# Nanobody variants against the transcriptional regulator MerD

Target, MerD from a mine drainage metagenome: MSDPSRYTISQVARTARVISQARAYRVMELVRPCAVTAAGYQFFDDIGVERVCFIAVATRAGLPLVDLAKLLSSLDQGHSEEFQEACLQLHQRLKERRRSLTHFRRLLNRICTNAGMQSGPGITP

Starting nanobody, numbered sequentially: EVQLVESGGGLVQTGDSLRLSCAASGSISSSYAMAWFRQAPGKQRELVARVSGGGDTNYADFAKVRFTISRDTAKQTVYLQMSSLRPEDTAVYYCAVQGAFLYYWGQGTQVTVSS

Predicted structure:
């Protein structure tokens, strides 16, 4: 059996497609390394990579890191009620974000339609 | 379905050693970590030690010197060797198998350390 993979912070960030170094550092704070060298370099295993990918998707969807931290911490500690509460909070935030995106799309359509009223027939949104 | 069966708990004296073991029934991924947690009365559950699929270990500060975690991947079994036990180590010790989002917990085994 081969040894499990070890990844550096840079390798994990690349795999999860985390674009900025600042965002990568904030995401990595939520994930426990599997090893830390005497010099302080951190390594991660496949479990850590899966966690970072999950967090990256969630943050791209606009979910706050503090709510993701609650979810993962409660899961790690086996605190079922806290975990369920964190899940509900994230679902609520997704619902709110969906409403906000829908609202903005409607506003944008109105703006684009009004801007097209100036000239030329056949311009539609 | 995965079930975790802990053993090795009991009543011991200050300074004694105790070895906990936990075997997983059912198939688990070799990449999953195995861990020991403990919960004293009135306190939240806390990590004692974790061993990754690759064998890397991680210990809580209180456990670094006195406790040793090891695993037998073929038997899907994790061990916790506890030495120089103190009354503050009294707790229910729980075995866990941890994937990224998939967690299994044992029923716990009581460790009581008397003065």
């Amino acid at each position: 059996m081969s040894d499990p993979s070890r990844y550096t912070i840079s390798q994990v960030a690349r795999t999860a497609r985390v674009i900025s170094q600042a965002r990568a550092y904030r995401v990595m704070e939520l994930v426990r390394p599997c090893a830390v060298t005497a010099a302080g370099y951190q390594f991660f295993d496949d479990i850590g990579v899966e966690r970072v990918c999950f967090i990256a998707v969630a943050t791209r969807a606009g979910l706050p890191l503090v709510d993701l931290a609650k979810l993962l911490s409660s899961l790690d500690q086996g605190h079922s009620e806290e975990f369920q509460e964190a899940c509900l909070q994230l679902h609520q935030r997704l619902k709110e974000r969906r409403r906000s995106l829908t609202h903005f799309r409607r506003l944008l359509n109105r703006i684009c339609t009004n801007a097209g009223m100036q000239s030329g027939p056949g311009i539609t949104p | 379905e995965v079930q975790l069966v802990e053993s090795g708990g009991g009543l011991v004296q200050t300074g004694d050693s105790l070895r906990l073991s936990c075997a997983a029934s059912g198939s688990i991924s070799s990449s999953y970590a195995m861990a020991w947690f403990r919960q004293a009365p009135g306190k939240q559950r806390e990590l004692v030690a974790r061993v990754s699929g690759g064998g890397d270990t991680n210990y809580a500060d209180f456990a670094k010197v006195r406790f040793t975690i090891s695993r037998d991947t073929a038997k899907q079994t994790v061990y916790l060797q506890m030495s120089s036990l103190r009354p503050e180590d009294t707790a229910v010790y729980y075995c866990a198998v941890q994937g990224a989002f998939l967690y299994y917990w044992g029923q716990g085994t009581q460790v009581t350390v008397s003065s």

Binding was never measured; all structures and effects described here were computed.

## Tyrosine 103 to glutamate

Binder Tyr103, in CDR3, packed against target Leu75 and Asp76 and hydrogen-bonded to the latter. Following the mutation, predicted binding was impaired relative to the starting design, which served as the reference. No reliable pose emerged; the new carboxylate may have repelled Asp76.

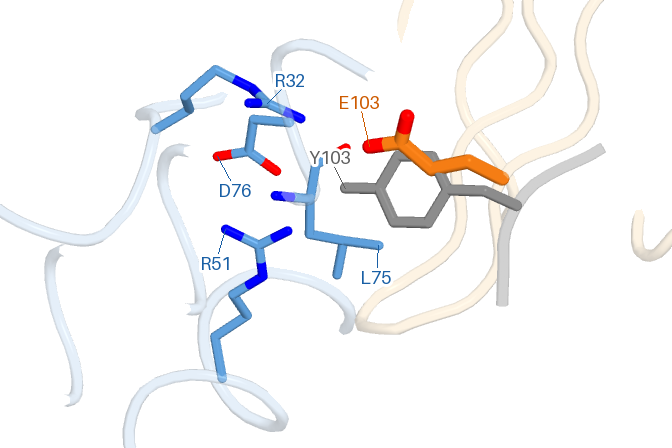
Tyrosine 103 to glutamate (old side chain gray, new orange), with target Arg32, Arg51, Leu75 and Asp76 in blue. Throughout, dashed lines are the polar contacts of just the one model drawn; the text follows the consensus of the predictions, so the two can differ.

## Serine 31 to methionine, glycine 54 to aspartate, asparagine 58 to histidine

Binder Ser31 (CDR1), Gly54 and Asn58 (both CDR2) grazed target Ile47, Pro4 and Arg32, respectively. The variant was predicted to underperform the reference by far. Its placement was uncertain, and those faint contacts did not explain the loss.

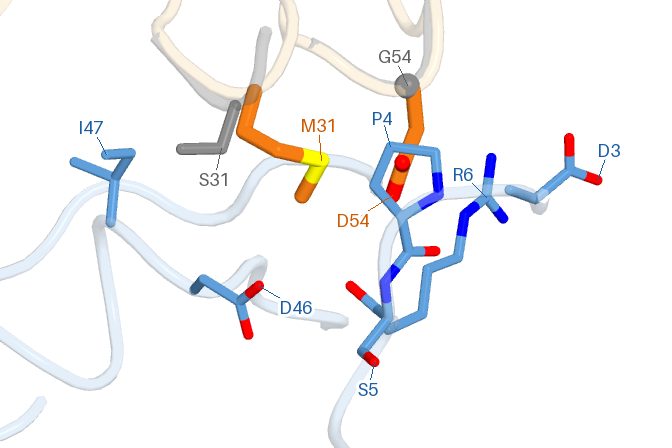
Serine 31 to methionine and glycine 54 to aspartate, overlaid on the reference pose near target Pro4, Arg6 and Ile47.

## Alanine 100 to glutamate

Binder Ala100, in CDR3, lay against target Glu50 and formed a backbone hydrogen bond with Arg51. The predicted consequence was greatly weakened binding, without a dependable pose. Glutamate probably brought too much bulk or negative charge beside Glu50.

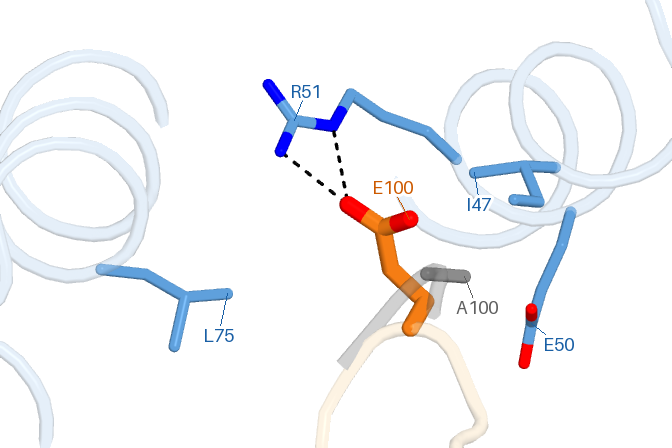
Alanine 100 to glutamate, near target Glu50 and Arg51.

## Glycine 53 to serine, glutamine 98 to leucine, tyrosine 103 to phenylalanine

Binder Gly53 had no consistent partner, Gln98 brushed target Asp76, and Tyr103 contacted Leu75 and Asp76. After these mutations, modelled binding was essentially unchanged. Ser53 stayed unengaged, Leu98 grazed Ile47, and binder Phe101 lost target Leu72. Phe103 kept the packing without the hydrogen bond, suggesting that the hydroxyl was dispensable.

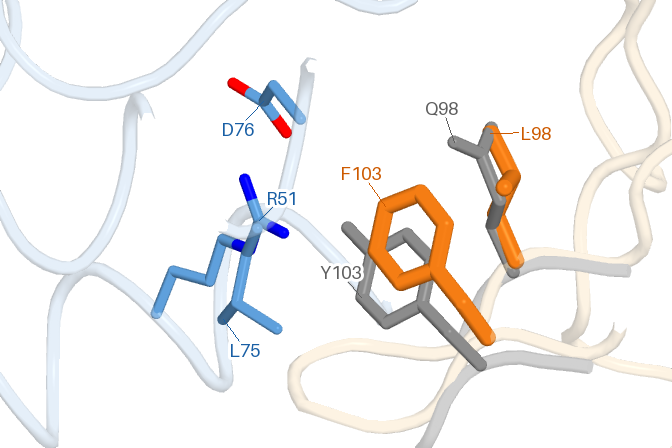
Tyrosine 103 to phenylalanine and glutamine 98 to leucine, near target Leu75 and Asp76.

## Arginine 50 to isoleucine, glycine 99 to serine, phenylalanine 101 to leucine

Binder Arg50 sat against the like-charged target Arg32, Gly99 skimmed Ile47, and Phe101 packed among helical Glu50, Arg51, Phe54, Leu72 and Leu75. In the prediction, the variant fell behind the reference and lacked a settled pose. Leucine may have underfilled the site of the ring, although its effect was not isolated.

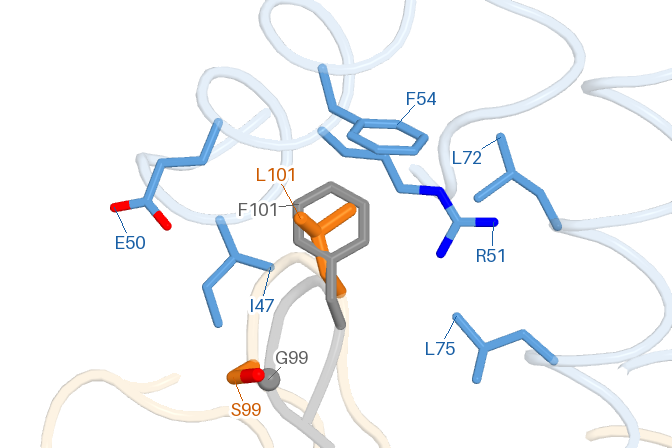
Phenylalanine 101 to leucine and glycine 99 to serine, near target Ile47, Phe54, Leu72 and Leu75.

## Serine 52 to threonine

Binder Ser52, in CDR2, lightly touched target Asp45. The computed result was preserved binding. Thr52 packed against Cys34, apparently too small a gain to matter.

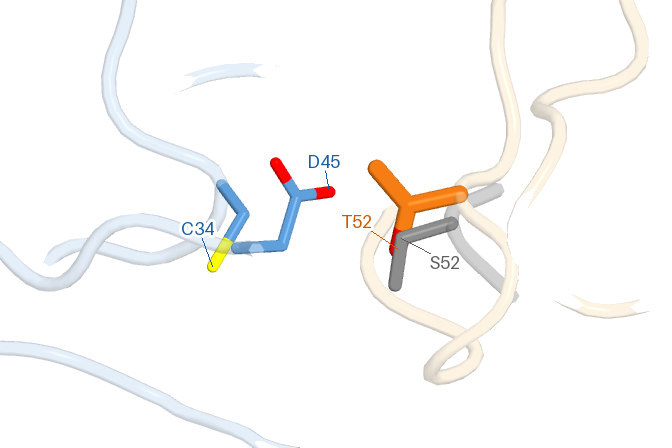
Serine 52 to threonine, with target Cys34 and Asp45.

## Aspartate 56 to asparagine

Binder Asp56, in CDR2, formed a salt bridge with target Arg6 and rested on strand residues Cys34 and Ala35. With asparagine, the complex showed about the same predicted binding. Only the Cys34 contact remained, implying that the salt bridge contributed little.

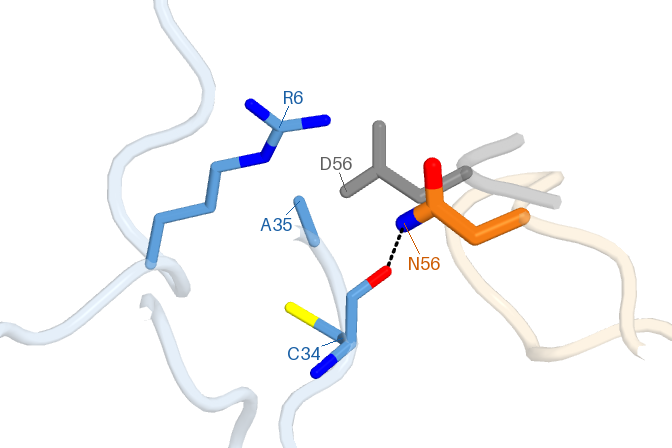
Aspartate 56 to asparagine, with target Arg6, Cys34 and Ala35.

## Serine 31 to glutamine, glutamine 98 to alanine, phenylalanine 101 to glycine

Binder Ser31 and Gln98 made marginal contact with target Ile47 and Asp76, while Phe101 lay among the helices. The variant was computed to trail the reference badly and could not be placed reliably. Removal of the extensively packed ring was the likeliest cause, though not separately tested.

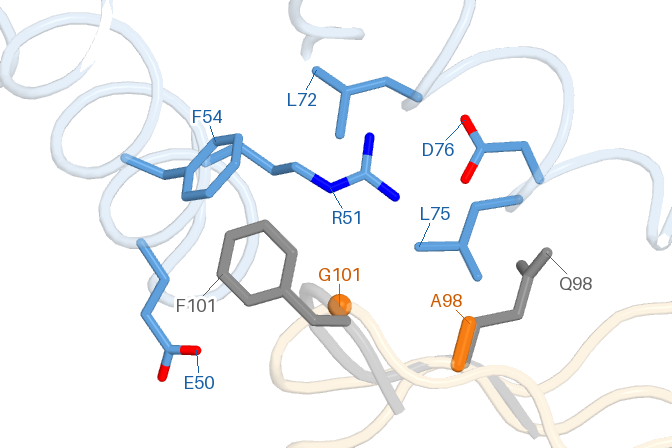
Phenylalanine 101 to glycine and glutamine 98 to alanine, overlaid on the reference pose near target Phe54, Leu75 and Asp76.

## Glycine 99 to histidine

Binder Gly99, in CDR3, just reached target Ile47. The predicted effect was weakened binding, with no clear pose. The loop may have needed glycine's small size or backbone freedom.

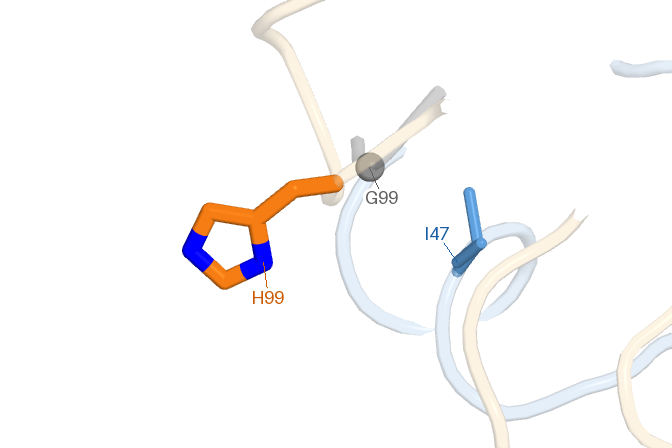
Glycine 99 to histidine, beside target Ile47.

## Aspartate 56 to glycine

Binder Asp56 again began paired with target Arg6 and against Cys34 and Ala35. Following the mutation, modelled binding hardly changed. Gly56 only grazed Cys34, and binder Tyr103 stopped packing on Asp76. The side chain at 56 thus appeared expendable.

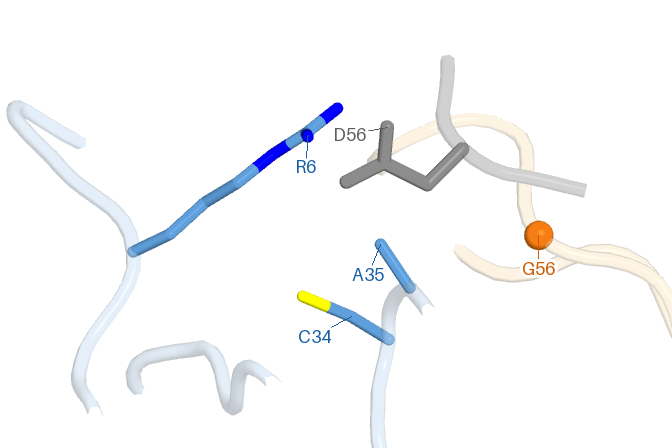
Aspartate 56 to glycine, with target Arg6, Cys34 and Ala35.

## Glycine 54 to leucine

Binder Gly54 made only glancing contact with target Pro4, in the N-terminal loop. The variant was predicted to outperform the reference and replaced it. Leu54 packed against Pro4 and Arg6, and binder framework residue Phe37 gained contact with Asp76. Leucine plausibly buried nonpolar parts of the loop that glycine could not cover.

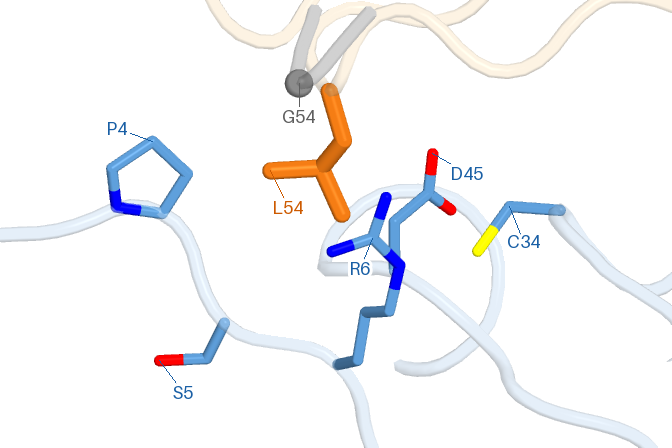
Glycine 54 to leucine, with target Pro4, Ser5 and Arg6.

## Arginine 50 to glutamine, serine 52 to arginine, tyrosine 103 to glutamine

Binder Arg50 abutted target Arg32, Ser52 brushed Cys34 and Asp45, and Tyr103 engaged Leu75 and Asp76. The predicted consequence was strengthened binding, and all three mutations joined Leu54 in the reference.

Gln50 only grazed Arg32, and Gln103 retained Leu75. Arg52 formed a salt bridge with Asp45 and a hydrogen bond to the Arg32 backbone, despite nearing that residue's positive charge. Binder Asp56 switched its salt bridge from Arg6 to Arg32, Asn58 packed on Arg32, and Ala100 reached Ile47. Better charge pairing may have helped, but no single mutation could be credited.

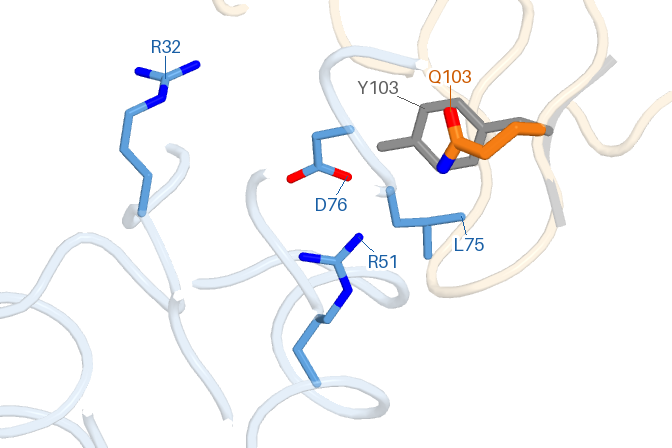
Tyrosine 103 to glutamine, near target Leu75 and Asp76.

## Aspartate 56 to proline, asparagine 58 to tyrosine, glutamine 103 to methionine

Binder Asp56 contacted target Arg32 and Cys34, Asn58 lay on Arg32, and Gln103 on Leu75. After these mutations, predicted binding was severely impaired. Pro56 packed on Cys34 and Ala35, and Tyr58 hydrogen-bonded to the Pro33 backbone, but Met103 scarcely reached Leu75. Binder Leu54 lost Arg6, Gln98 its bond to the Asp76 backbone, and Trp105 its contact with Gln77. Proline may have distorted CDR2, though the cause remained unresolved.

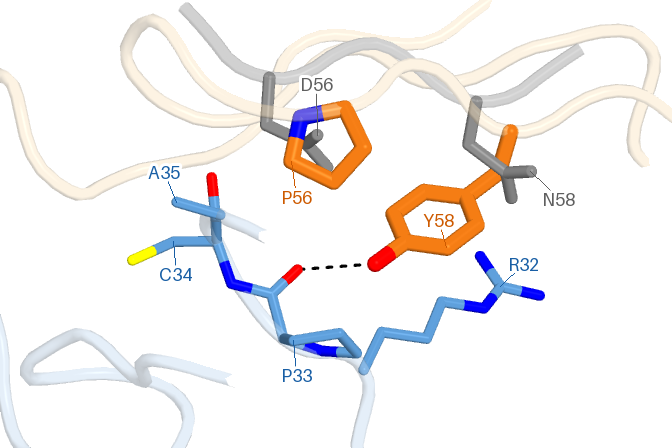
Aspartate 56 to proline and asparagine 58 to tyrosine, along target Arg32 to Ala35.

## Tyrosine 32 to glutamine, arginine 52 to leucine, threonine 57 to asparagine

Binder Tyr32 and Thr57 skimmed target Ile47 and Arg32, while Arg52 bonded to Asp45 and the Arg32 backbone. The variant was modelled as far inferior to the reference, with no trustworthy pose. Leucine may have suited this charged site poorly, but the other mutations could also have been responsible.

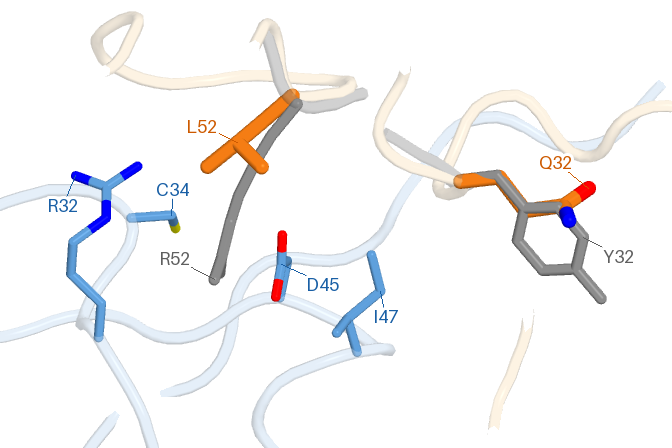
Arginine 52 to leucine and tyrosine 32 to glutamine, overlaid on the reference pose near target Arg32, Asp45 and Ile47.

## Aspartate 56 to asparagine, with arginine at 52

Binder Asp56 now paired with target Arg32 and touched Cys34. The expected effect was preserved binding. Asn56 hydrogen-bonded to the Cys34 backbone, while binder Asn58 lost Arg32. Charge at 56 again seemed unnecessary.

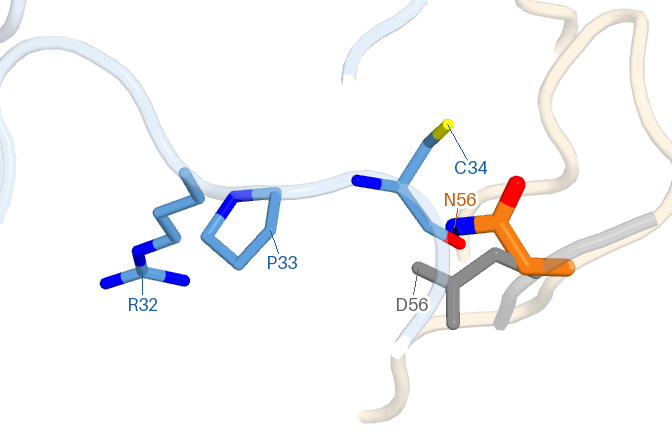
Aspartate 56 to asparagine, with target Arg32, Pro33 and Cys34.

## Arginine 52 to serine, asparagine 58 to methionine, phenylalanine 101 to tryptophan

Binder Arg52 engaged target Asp45 and Arg32, Asn58 lay on Arg32, and Phe101 contacted Glu50, Arg51, Phe54 and Leu72. Following these mutations, the complex showed improved predicted binding, and the variant became the reference.

Trp101 kept the ring's contacts, added Leu75 and hydrogen-bonded to Glu50. Met58 lay along Pro33 to Val36, while Ser52 gave up the salt bridge. Binder Gln50 gained hydrogen bonds to Arg32 and the Pro33 backbone, and Arg45 to the Gln77 backbone, although framework Phe37 and Gln44 lost contacts. Broader packing at 58 and 101 probably helped, but neither was tested alone.

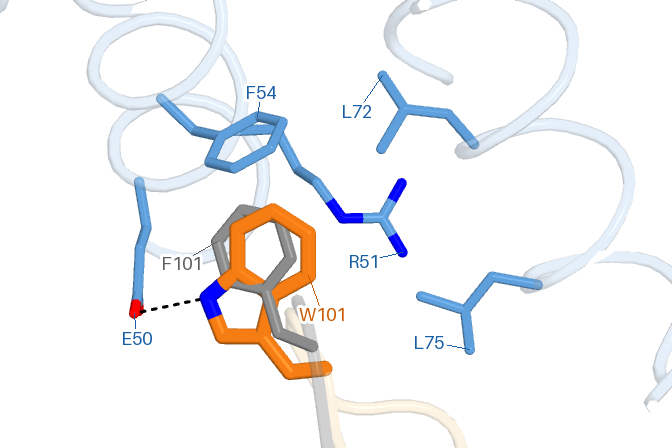
Phenylalanine 101 to tryptophan, among target Glu50, Arg51, Phe54, Leu72 and Leu75.

## Serine 52 to phenylalanine, aspartate 56 to asparagine, methionine 58 to valine

Binder Ser52 grazed target Cys34 and Asp45, Asp56 contacted Arg6 and Ala35, and Met58 spanned Pro33 to Val36. The variant was predicted to underperform the reference, which was retained. Phe52 packed on Arg32 and Cys34, and Asn56 bonded to the Pro33 and Cys34 backbone, but Val58 reached only Arg32. Binder Arg45, Gln50 and Gln98 lost hydrogen bonds. Since asparagine had been tolerated at 56, the bulky phenylalanine or shorter valine seemed likelier causes.

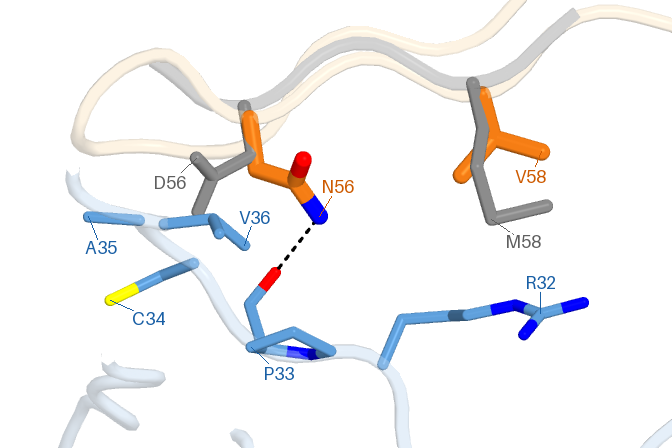
Aspartate 56 to asparagine and methionine 58 to valine, with the reference overlaid on the new pose along target Arg32 to Val36.

## Best design and target preferences

The best design carried Gln50, Leu54, Met58, Trp101 and Gln103, with serine restored at 52. Its predicted binding far exceeded that of the start, and its interface was modelled with moderate confidence.

Sequence: EVQLVESGGGLVQTGDSLRLSCAASGSISSSYAMAWFRQAPGKQRELVAQVSGLGDTMYADFAKVRFTISRDTAKQTVYLQMSSLRPEDTAVYYCAVQGAWLQYWGQGTQVTVSS

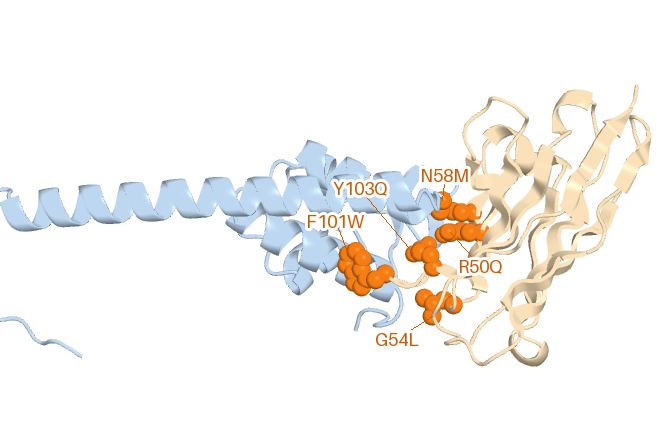
The final complex, with the target pale blue, the binder pale orange and the changed side chains as orange spheres.

The predictions favored a large aromatic residue at binder position 101, against target Glu50, Arg51, Phe54, Leu72 and Leu75, preceded by small residues at 99 and 100. In CDR2 they favored leucine at 54 against the N-terminal loop and, with less direct evidence, methionine at 58 along Pro33 to Val36 and neutral, polar glutamine at 50 beside Arg32. Position 103 accepted an aromatic ring or glutamine against Leu75, and salt bridges from 52 and 56 appeared optional.

The predictions disfavored glutamate at 100 or 103, near the target's acidic residues, and histidine at 99. Smaller side chains at 101, proline at 56, and leucine or phenylalanine at 52 also accompanied losses, though only alongside other mutations.